Designing an antibody Fv against acylphosphatase

The starting design is an antibody Fv whose heavy chain (HC) and light chain (LC) sit across a loop and adjoining helix of acylphosphatase. Every complex described here is a computed model, and every binding outcome a prediction rather than a measurement.

Target: MKRVRIYVSGLVQGVFYRANAQKEAQRLRVTGYVKNLHDGRVEAVIEGEDICVNKMIQWCEVGPKYARVDKVELINEHYNGEFKDFSIK

Starting design: VH: QVQLQESGPGLVKPSETLSLTCTVSGGSVSSSGSWWGWIRQPPGKGLEWIGSIYYNGFTAYNPSLKSRVTISVDTSKNQFSLKMNSMTAADTAVYYCARTLEEDDDSGSDGAGPPFAYWGQGTLVTVSS VL: QSALTQPPSVSGAPGQRVAISCTGSSANIGPGNYVHWYQQLPRTAPKLLIYGGSKRPSGVPDRFSGSQSGTSASLVITGLQPEDEADYFCQSGDIDLFAGVFGTGTKVTVL

Folding the sequences together gives this model.
């Protein structure tokens, strides 16, 4: 089990990034949230099995069809089991 | 409270360009996370989404109208606008501007399908010679 | 898809329950793409009634409720009142076309 916080930069807001992130997180059985930040970035917090979280990070580096991901910053955090699902904030 | 008001001509000749402006008060057109939309309704018919612009400038357009529609923002006037080329009688409708729900919410919707909570009163545009 | 499908009309007597369906494809309704509902009284702008599938904005009576499952959504009005006579539209997005989508509209008649 692990937890990561990521910040995604580029053309990532307004492109169904959060909707597709939620769909992929449900498929991978990871929990957390995805949120648009006021500075134009997307923030995600992802908890789950290490392999599943790694796959979710790989998806976030690409994003949905109309997104252009320029940079992903990753911060490892302590796993807390904080979330029941993966929500859009 | 955010308020929206459409302005522009009520009559447009066939083949000419429609130009409408939505003036925003009680809030900013640059408000983070907001979508600004144009929706029309032919008399006695349903609602048709024309297009929307996100606060960061990203635009989405109805595919059936995309070739003749432009939506833009003027931050200095706190306005957003619609231009639609090559008007025909089929484009006669009430035109609404609208803004999405403001709150940090868990609606689960993203991209071009968010809920429109704030609407202008609508302006009738008639296309006639 | 150019529109979500709704019945053209439904009717009920005062105090009764009516339901309005809204049907689309998997590109229209699903995770991250929820259904919103609008009430439109004659010669007025649409009013947001339900969002996110089931949430009510402040000021909307609790006799209005929404739900969705699969690629379909439903608006239910209980305790039907004369002032509920209006047009009702559902709305979502189309992820494939990258577009907003309205339903075909339903006229509610109170008998």
């Amino acid at each position: 089990m692990k937890r990561v916080r990521i910040y995604v930069s580029g053309l990532v807001q307004g492109v169904f990034y959060r909707a597709n992130a939620q769909k992929e997180a449900q498929r991978l059985r990871v929990t957390g949230y995805v949120k648009n930040l006021h500075d134009g970035r997307v923030e995600a917090v992802i908890e789950g099995e290490d392999i599943c979280v790694n796959k979710m990070i790989q998806w976030c580096e690409v994003g949905p069809k109309y997104a252009r991901v320029d940079k992903v910053e990753l911060i490892n955090e302590h796993y807390n089991g904080e979330f029941k699902d993966f929500s859009i904030k | 409270q955010v308020q929206l008001q459409e302005s522009g001509p009520g009559l447009v000749k066939p083949s000419e360009t429609l130009s409408l402006t939505c003036t925003v008060s009680g809030g900013s057109v640059s408000s983070s996370g907001s979508w600004w939309g144009w929706i029309r309704q032919p008399p006695g018919k349903g609602l048709e989404w024309i297009g929307s612009i996100y606060y960061n400038g990203f635009t989405a357009y109805n595919p059936s109208l995309k070739s003749r529609v432009t939506i833009s923002v003027d931050t200095s006037k706190n306005q957003f606008s619609l231009k639609m080329n090559s008007m025909t009688a089929a484009d006669t409708a009430v035109y609404y501007c609208a803004r999405t729900l403001e709150e940090d919410d868990d609606s689960g919707s993203d991209g071009a399908g968010p809920p429109f909570a704030y609407w202008g009163q609508g302006t009738l545009v008639t296309v006639s010679s | 898809q150019s529109a979500l499908t709704q019945p053209p009309s439904v009717s009920g007597a005062p105090g009764q329950r009516v339901a309005i369906s809204c049907t689309g494809s998997s590109a229209n309704i699903g995770p991250g793409n929820y259904v919103h509902w609008y009430q439109q009284l004659p010669r007025t702008a649409p009013k947001l009634l339900i969002y996110g599938g089931s949430k009510r904005p402040s000021g909307v009576p609790d006799r209005f409720s929404g739900s969705q499952s699969g690629t379909s959504a439903s608006l239910v009005i209980t305790g039907l009142q004369p002032e509920d006579e209006a047009d009702y539209f559902c709305q979502s997005g189309d992820i494939d076309l990258f577009a907003g989508v309205f339903g075909t509209g339903t006229k509610v008649t109170v008998l």

Numbering is sequential along each chain, and residues without HC or LC belong to the target. HC Trp35, HC Tyr54 and HC Phe58 surround loop residue Gly14, while HC Tyr55 hydrogen-bonds to Gln13. LC Ile95 and LC Phe98 cover Phe16, and HC Asp110 meets the start of the helix.

The first design combines HC Y54I, HC S109L and HC D110S. HC Tyr54 rests on Gln13 and Gly14, and HC Ser109 grazes Arg18. HC Asp110 lies against Phe16, salt-bridges Arg18 and hydrogen-bonds to the backbone of Tyr17, Arg18 and Ala19. Predicted affinity falls, and no reliable pose emerges. A carboxylate suits the exposed amides at a helix start, so its loss is a plausible, unisolated cause.

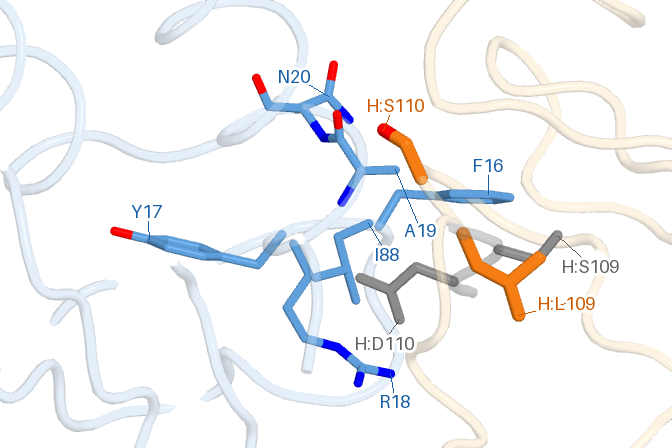
HC D110S and HC S109L overlaid on the earlier pose near Phe16, Arg18 and Ala19, with old side chains gray, new ones orange and target residues blue. Throughout, dashed lines are the polar contacts of just the one model drawn; a bond that most other predictions lack is treated as absent in the text.

HC F58G removes a ring that lies against Gly14 and Val15. The replacement is predicted to be harmless, though no improvement. Glycine makes no lasting contact, suggesting that this ring contributes little. The start remains the running best.

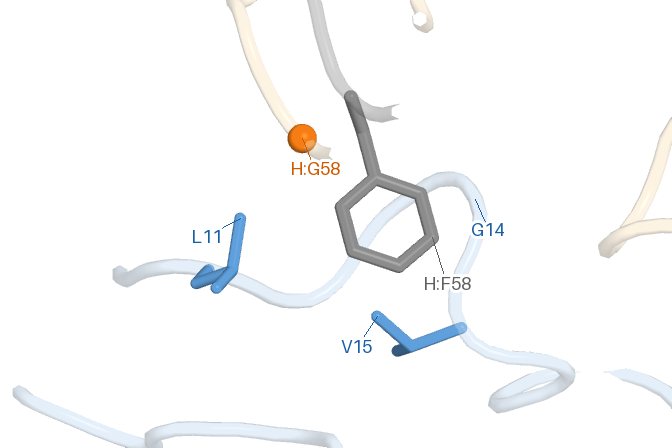
HC F58G near Leu11, Gly14 and Val15.

Next come HC W35V, HC Y54L and HC D105G. Both aromatics touch Gly14, the tyrosine also meets Gln13, and the aspartate has no stable partner. The set is expected to reduce affinity. Its pose is uncertain, but smaller branched side chains may cover the bare glycine backbone less well than flat rings.

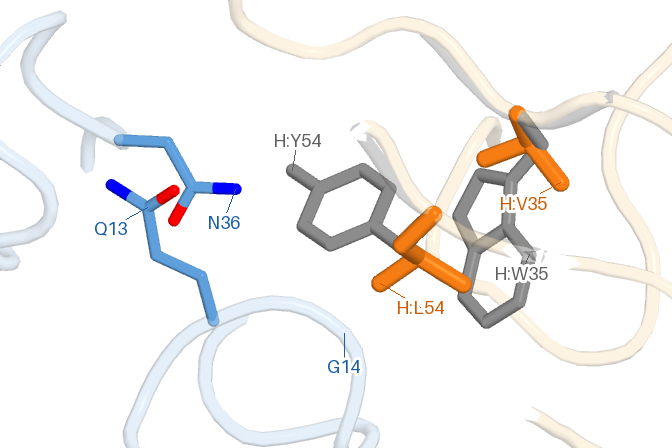
HC Y54L and HC W35V overlaid on the earlier pose near Gln13, Gly14 and Asn36.

Another design brings together HC S32F, LC L97E and LC F98L. HC Ser32 brushes His38, LC Leu97 has no consistent contact, and LC Phe98 sits on Val15, Phe16 and Tyr66. Predicted affinity rises, and all three carry forward as the running best. HC Phe32 spreads over Asn36, Leu37 and His38, LC Glu97 grazes Tyr66, and LC Leu98 keeps its predecessor's partners. LC Pro31 also gains Lys23, and LC Ile95 gains Asn20. Broader packing probably helps, although this design cannot apportion credit.

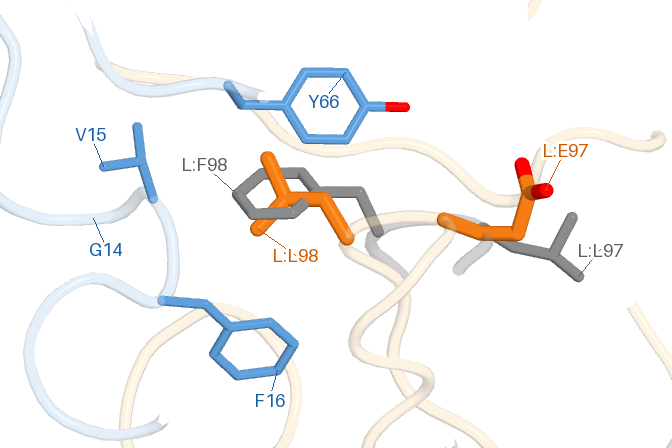
LC F98L and LC L97E near Val15, Phe16 and Tyr66.

HC F32D replaces that new ring on Asn36, Leu37 and His38, while LC G32I replaces a glycine whose backbone hydrogen-bonds to Gln22. The pair is predicted to be harmful. HC Asp32 hydrogen-bonds to His38 but reaches neither strand residue. LC Ile32 meets Ala19 and Lys23 without the Gln22 bond, and HC Glu103 loses a salt bridge to Arg18. Either replacement could be responsible.

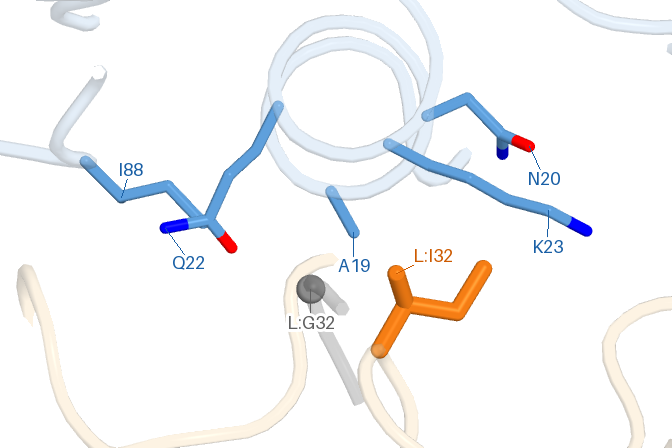
LC G32I near Ala19, Gln22 and Lys23.

LC G32I is also tried with HC Y55F and LC E97L, at positions that respectively bond to Gln22, bond to Gln13 and skim Tyr66. Modelled affinity drops. Lacking the hydroxyl, HC Phe55 only brushes Gln13, while LC Leu97 still skims Tyr66. LC Ile32 packs along the helix, but LC Pro31 loses Lys23 and Gln26. The added bulk may displace this binder loop.

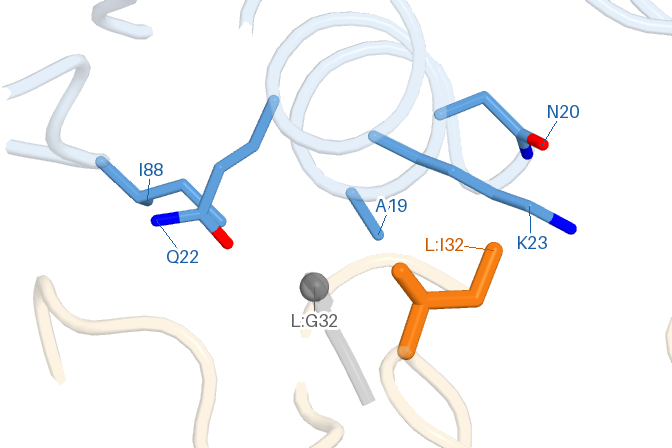
LC G32I beside Ala19, Asn20, Gln22 and Lys23.

HC F32S and LC L98F restore starting residues where phenylalanine covers Asn36 to His38 and leucine covers Val15, Phe16 and Tyr66. Together they are expected to reduce affinity. HC Ser32 keeps just a hydrogen bond to His38, and LC Phe98 adds Gly14. That addition apparently cannot offset the lost strand packing.

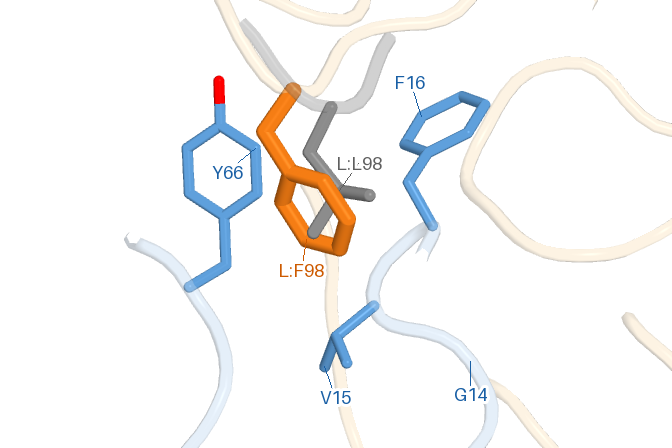
LC L98F near Gly14, Val15, Phe16 and Tyr66.

LC E97G, alone, removes a glutamate that only skims Tyr66. Predicted affinity falls. Glycine lightly touches Phe16 and Tyr66, so the contacts do not explain the result; a loss of charge or a looser loop might.

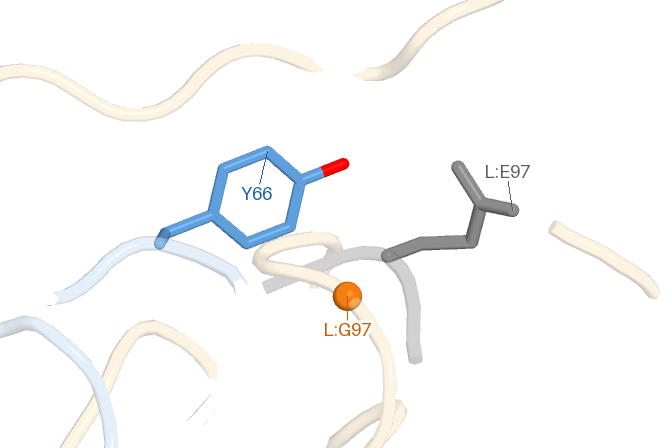
LC E97G near Tyr66.

The following design pairs HC F32K, at the Asn36 to His38 patch, with HC D105M, where aspartate brushes Ile88 and Lys89. This is predicted to be harmful. HC Lys32 merely grazes His38, and HC Met105 makes only glancing contacts. Hydrogen bonds from HC Tyr54 to Asn36 and HC Tyr55 to Gln13 disappear. Flexible lysine seems a poor substitute for the ring, though methionine may share the blame.

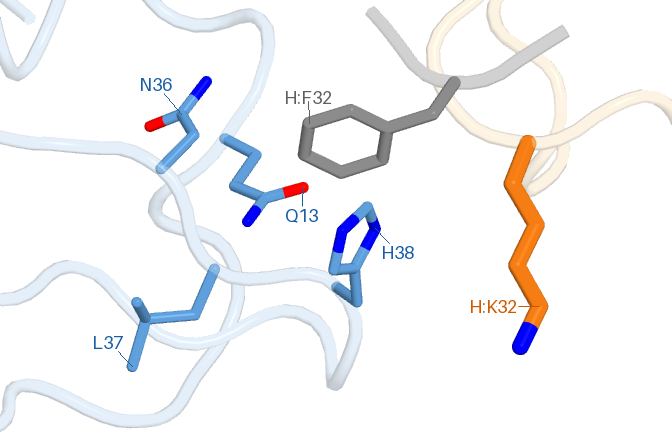
HC F32K near Gln13, Asn36, Leu37 and His38.

HC N56D changes an asparagine at the fringe of Gln13, and LC G32K changes the glycine bonded to Gln22. Predicted affinity falls sharply, with no dependable pose. Lysine may crowd the helix or repel nearby Lys23, but the new aspartate could also matter.

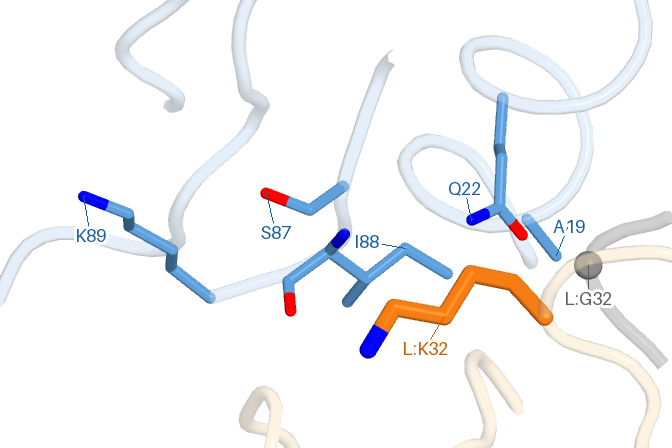
LC G32K overlaid on the earlier pose near Ala19, Gln22 and Lys89.

HC N56D next accompanies HC G111Q and LC L98I. The old residues respectively graze Gln13, graze Phe16 and pack against Val15, Phe16 and Tyr66. This design is expected to reduce affinity greatly, and its pose is unresolved. Crowding around Phe16 is possible, while the shared HC N56D is suspect but never tested alone.

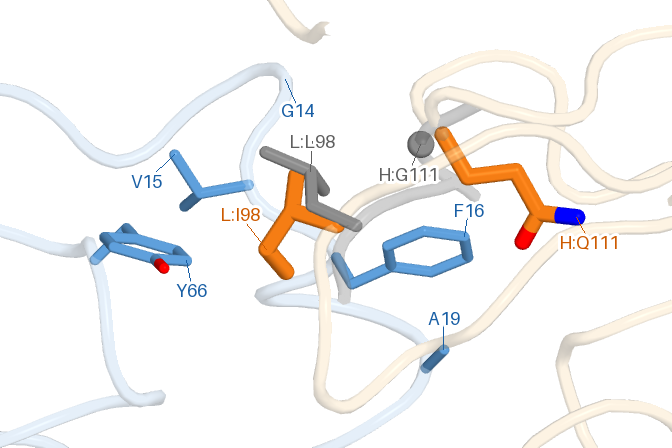
LC L98I and HC G111Q near Val15, Phe16 and Tyr66.

LC P31V replaces a proline resting on Lys23 and Gln26. It is predicted to be helpful and joins the running best. Valine keeps both partners and adds Gln22, while HC Asp110 gains a backbone hydrogen bond to Ala19. A small branched side chain probably fits the helix surface more fully.

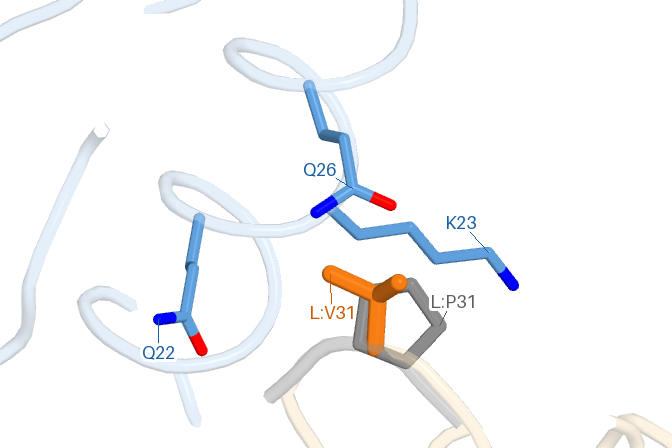
LC P31V against Gln22, Lys23 and Gln26.

HC F32S now stands alone, removing the ring from Asn36, Leu37 and His38. Computed affinity drops steeply. Serine only brushes His38, and LC Ile95 loses Asn20. This isolates the phenylalanine's value and suggests that it steadies the wider interface.

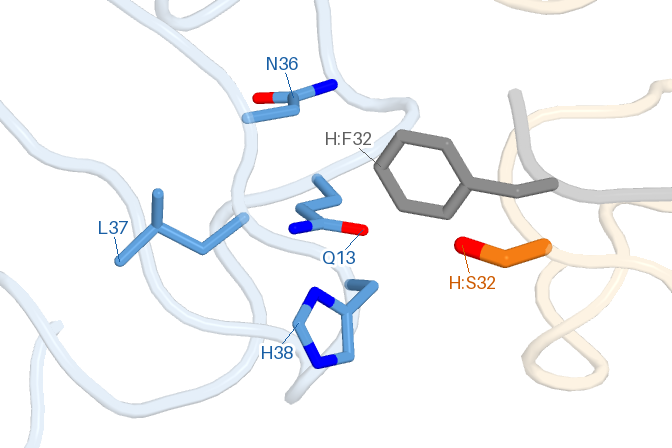
HC F32S near Asn36, Leu37 and His38.

A further design combines HC S107A, HC S109A and LC L98Y. The first serine has no regular partner, the second skims Arg18, and the leucine covers Val15, Phe16 and Tyr66. The combination is predicted to be very harmful. LC Tyr98 retains that packing and hydrogen-bonds to the Gly14 backbone, yet LC Ile95 loses Asn20, as it does in the design with LC L98F. A ring here may shift its neighbours, although the alanines, which make little or no contact, could contribute.

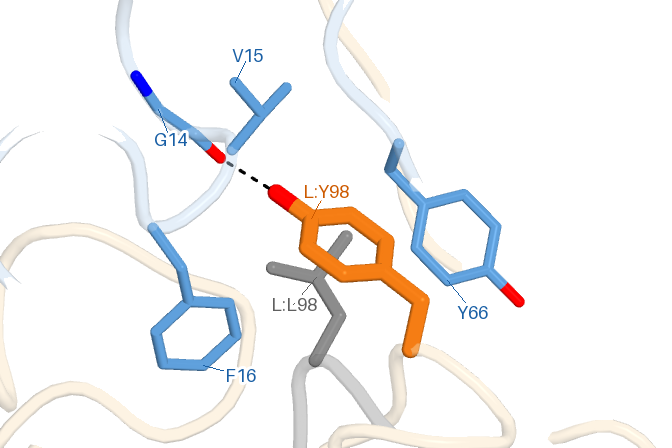
LC L98Y near Gly14, Val15, Phe16 and Tyr66.

LC G30D and LC I95F replace a glycine without lasting contacts and an isoleucine on Phe16 and Asn20. The pair is expected to enhance affinity and becomes the running best. LC Asp30 salt-bridges Lys23, LC Phe95 extends the packing to Ala19, and the LC Asp96 backbone gains a hydrogen bond to Lys65. Charge pairing and fuller coverage both plausibly help.

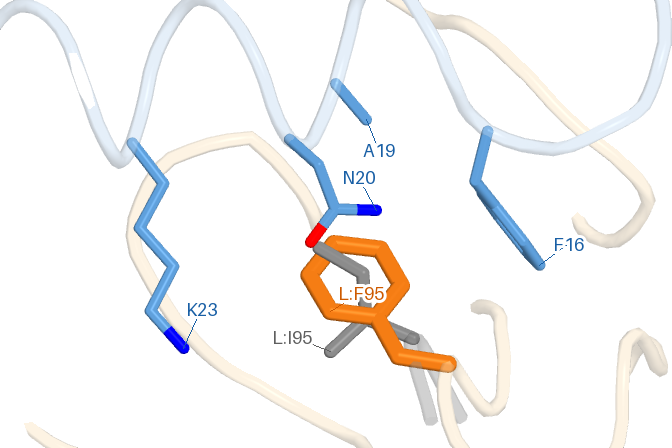
LC I95F near Phe16, Ala19, Asn20 and Lys23.

That design is the best overall, with a confidently modelled interface and far better predicted binding than the start. It carries HC S32F with LC G30D, P31V, I95F, L97E and F98L.

Final design: VH: QVQLQESGPGLVKPSETLSLTCTVSGGSVSSFGSWWGWIRQPPGKGLEWIGSIYYNGFTAYNPSLKSRVTISVDTSKNQFSLKMNSMTAADTAVYYCARTLEEDDDSGSDGAGPPFAYWGQGTLVTVSS VL: QSALTQPPSVSGAPGQRVAISCTGSSANIDVGNYVHWYQQLPRTAPKLLIYGGSKRPSGVPDRFSGSQSGTSASLVITGLQPEDEADYFCQSGDFDELAGVFGTGTKVTVL

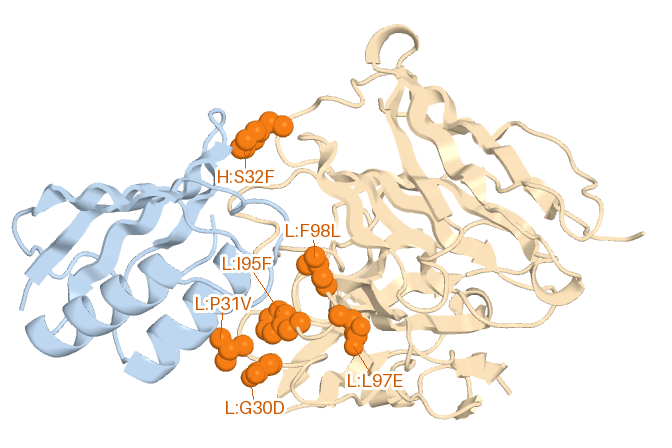
The final complex, with the target pale blue, the binder pale orange and side chains differing from the start as orange spheres.

For this target, the predictions favor phenylalanine at HC 32 over Asn36 to His38, valine at LC 31 along the helix, and glutamate over glycine at LC 97. With less direct support, they favor phenylalanine at LC 95 and leucine at LC 98 around Phe16, acids at HC 110 and LC 30 facing Arg18 and Lys23, and retaining HC Trp35, HC Tyr54 and HC Tyr55 around Gln13 and Gly14. HC Phe58 appears dispensable. They disfavor small or charged residues at HC 32 and, from combined replacements only, bulk at LC 32, rings at LC 98 and aspartate at HC 56.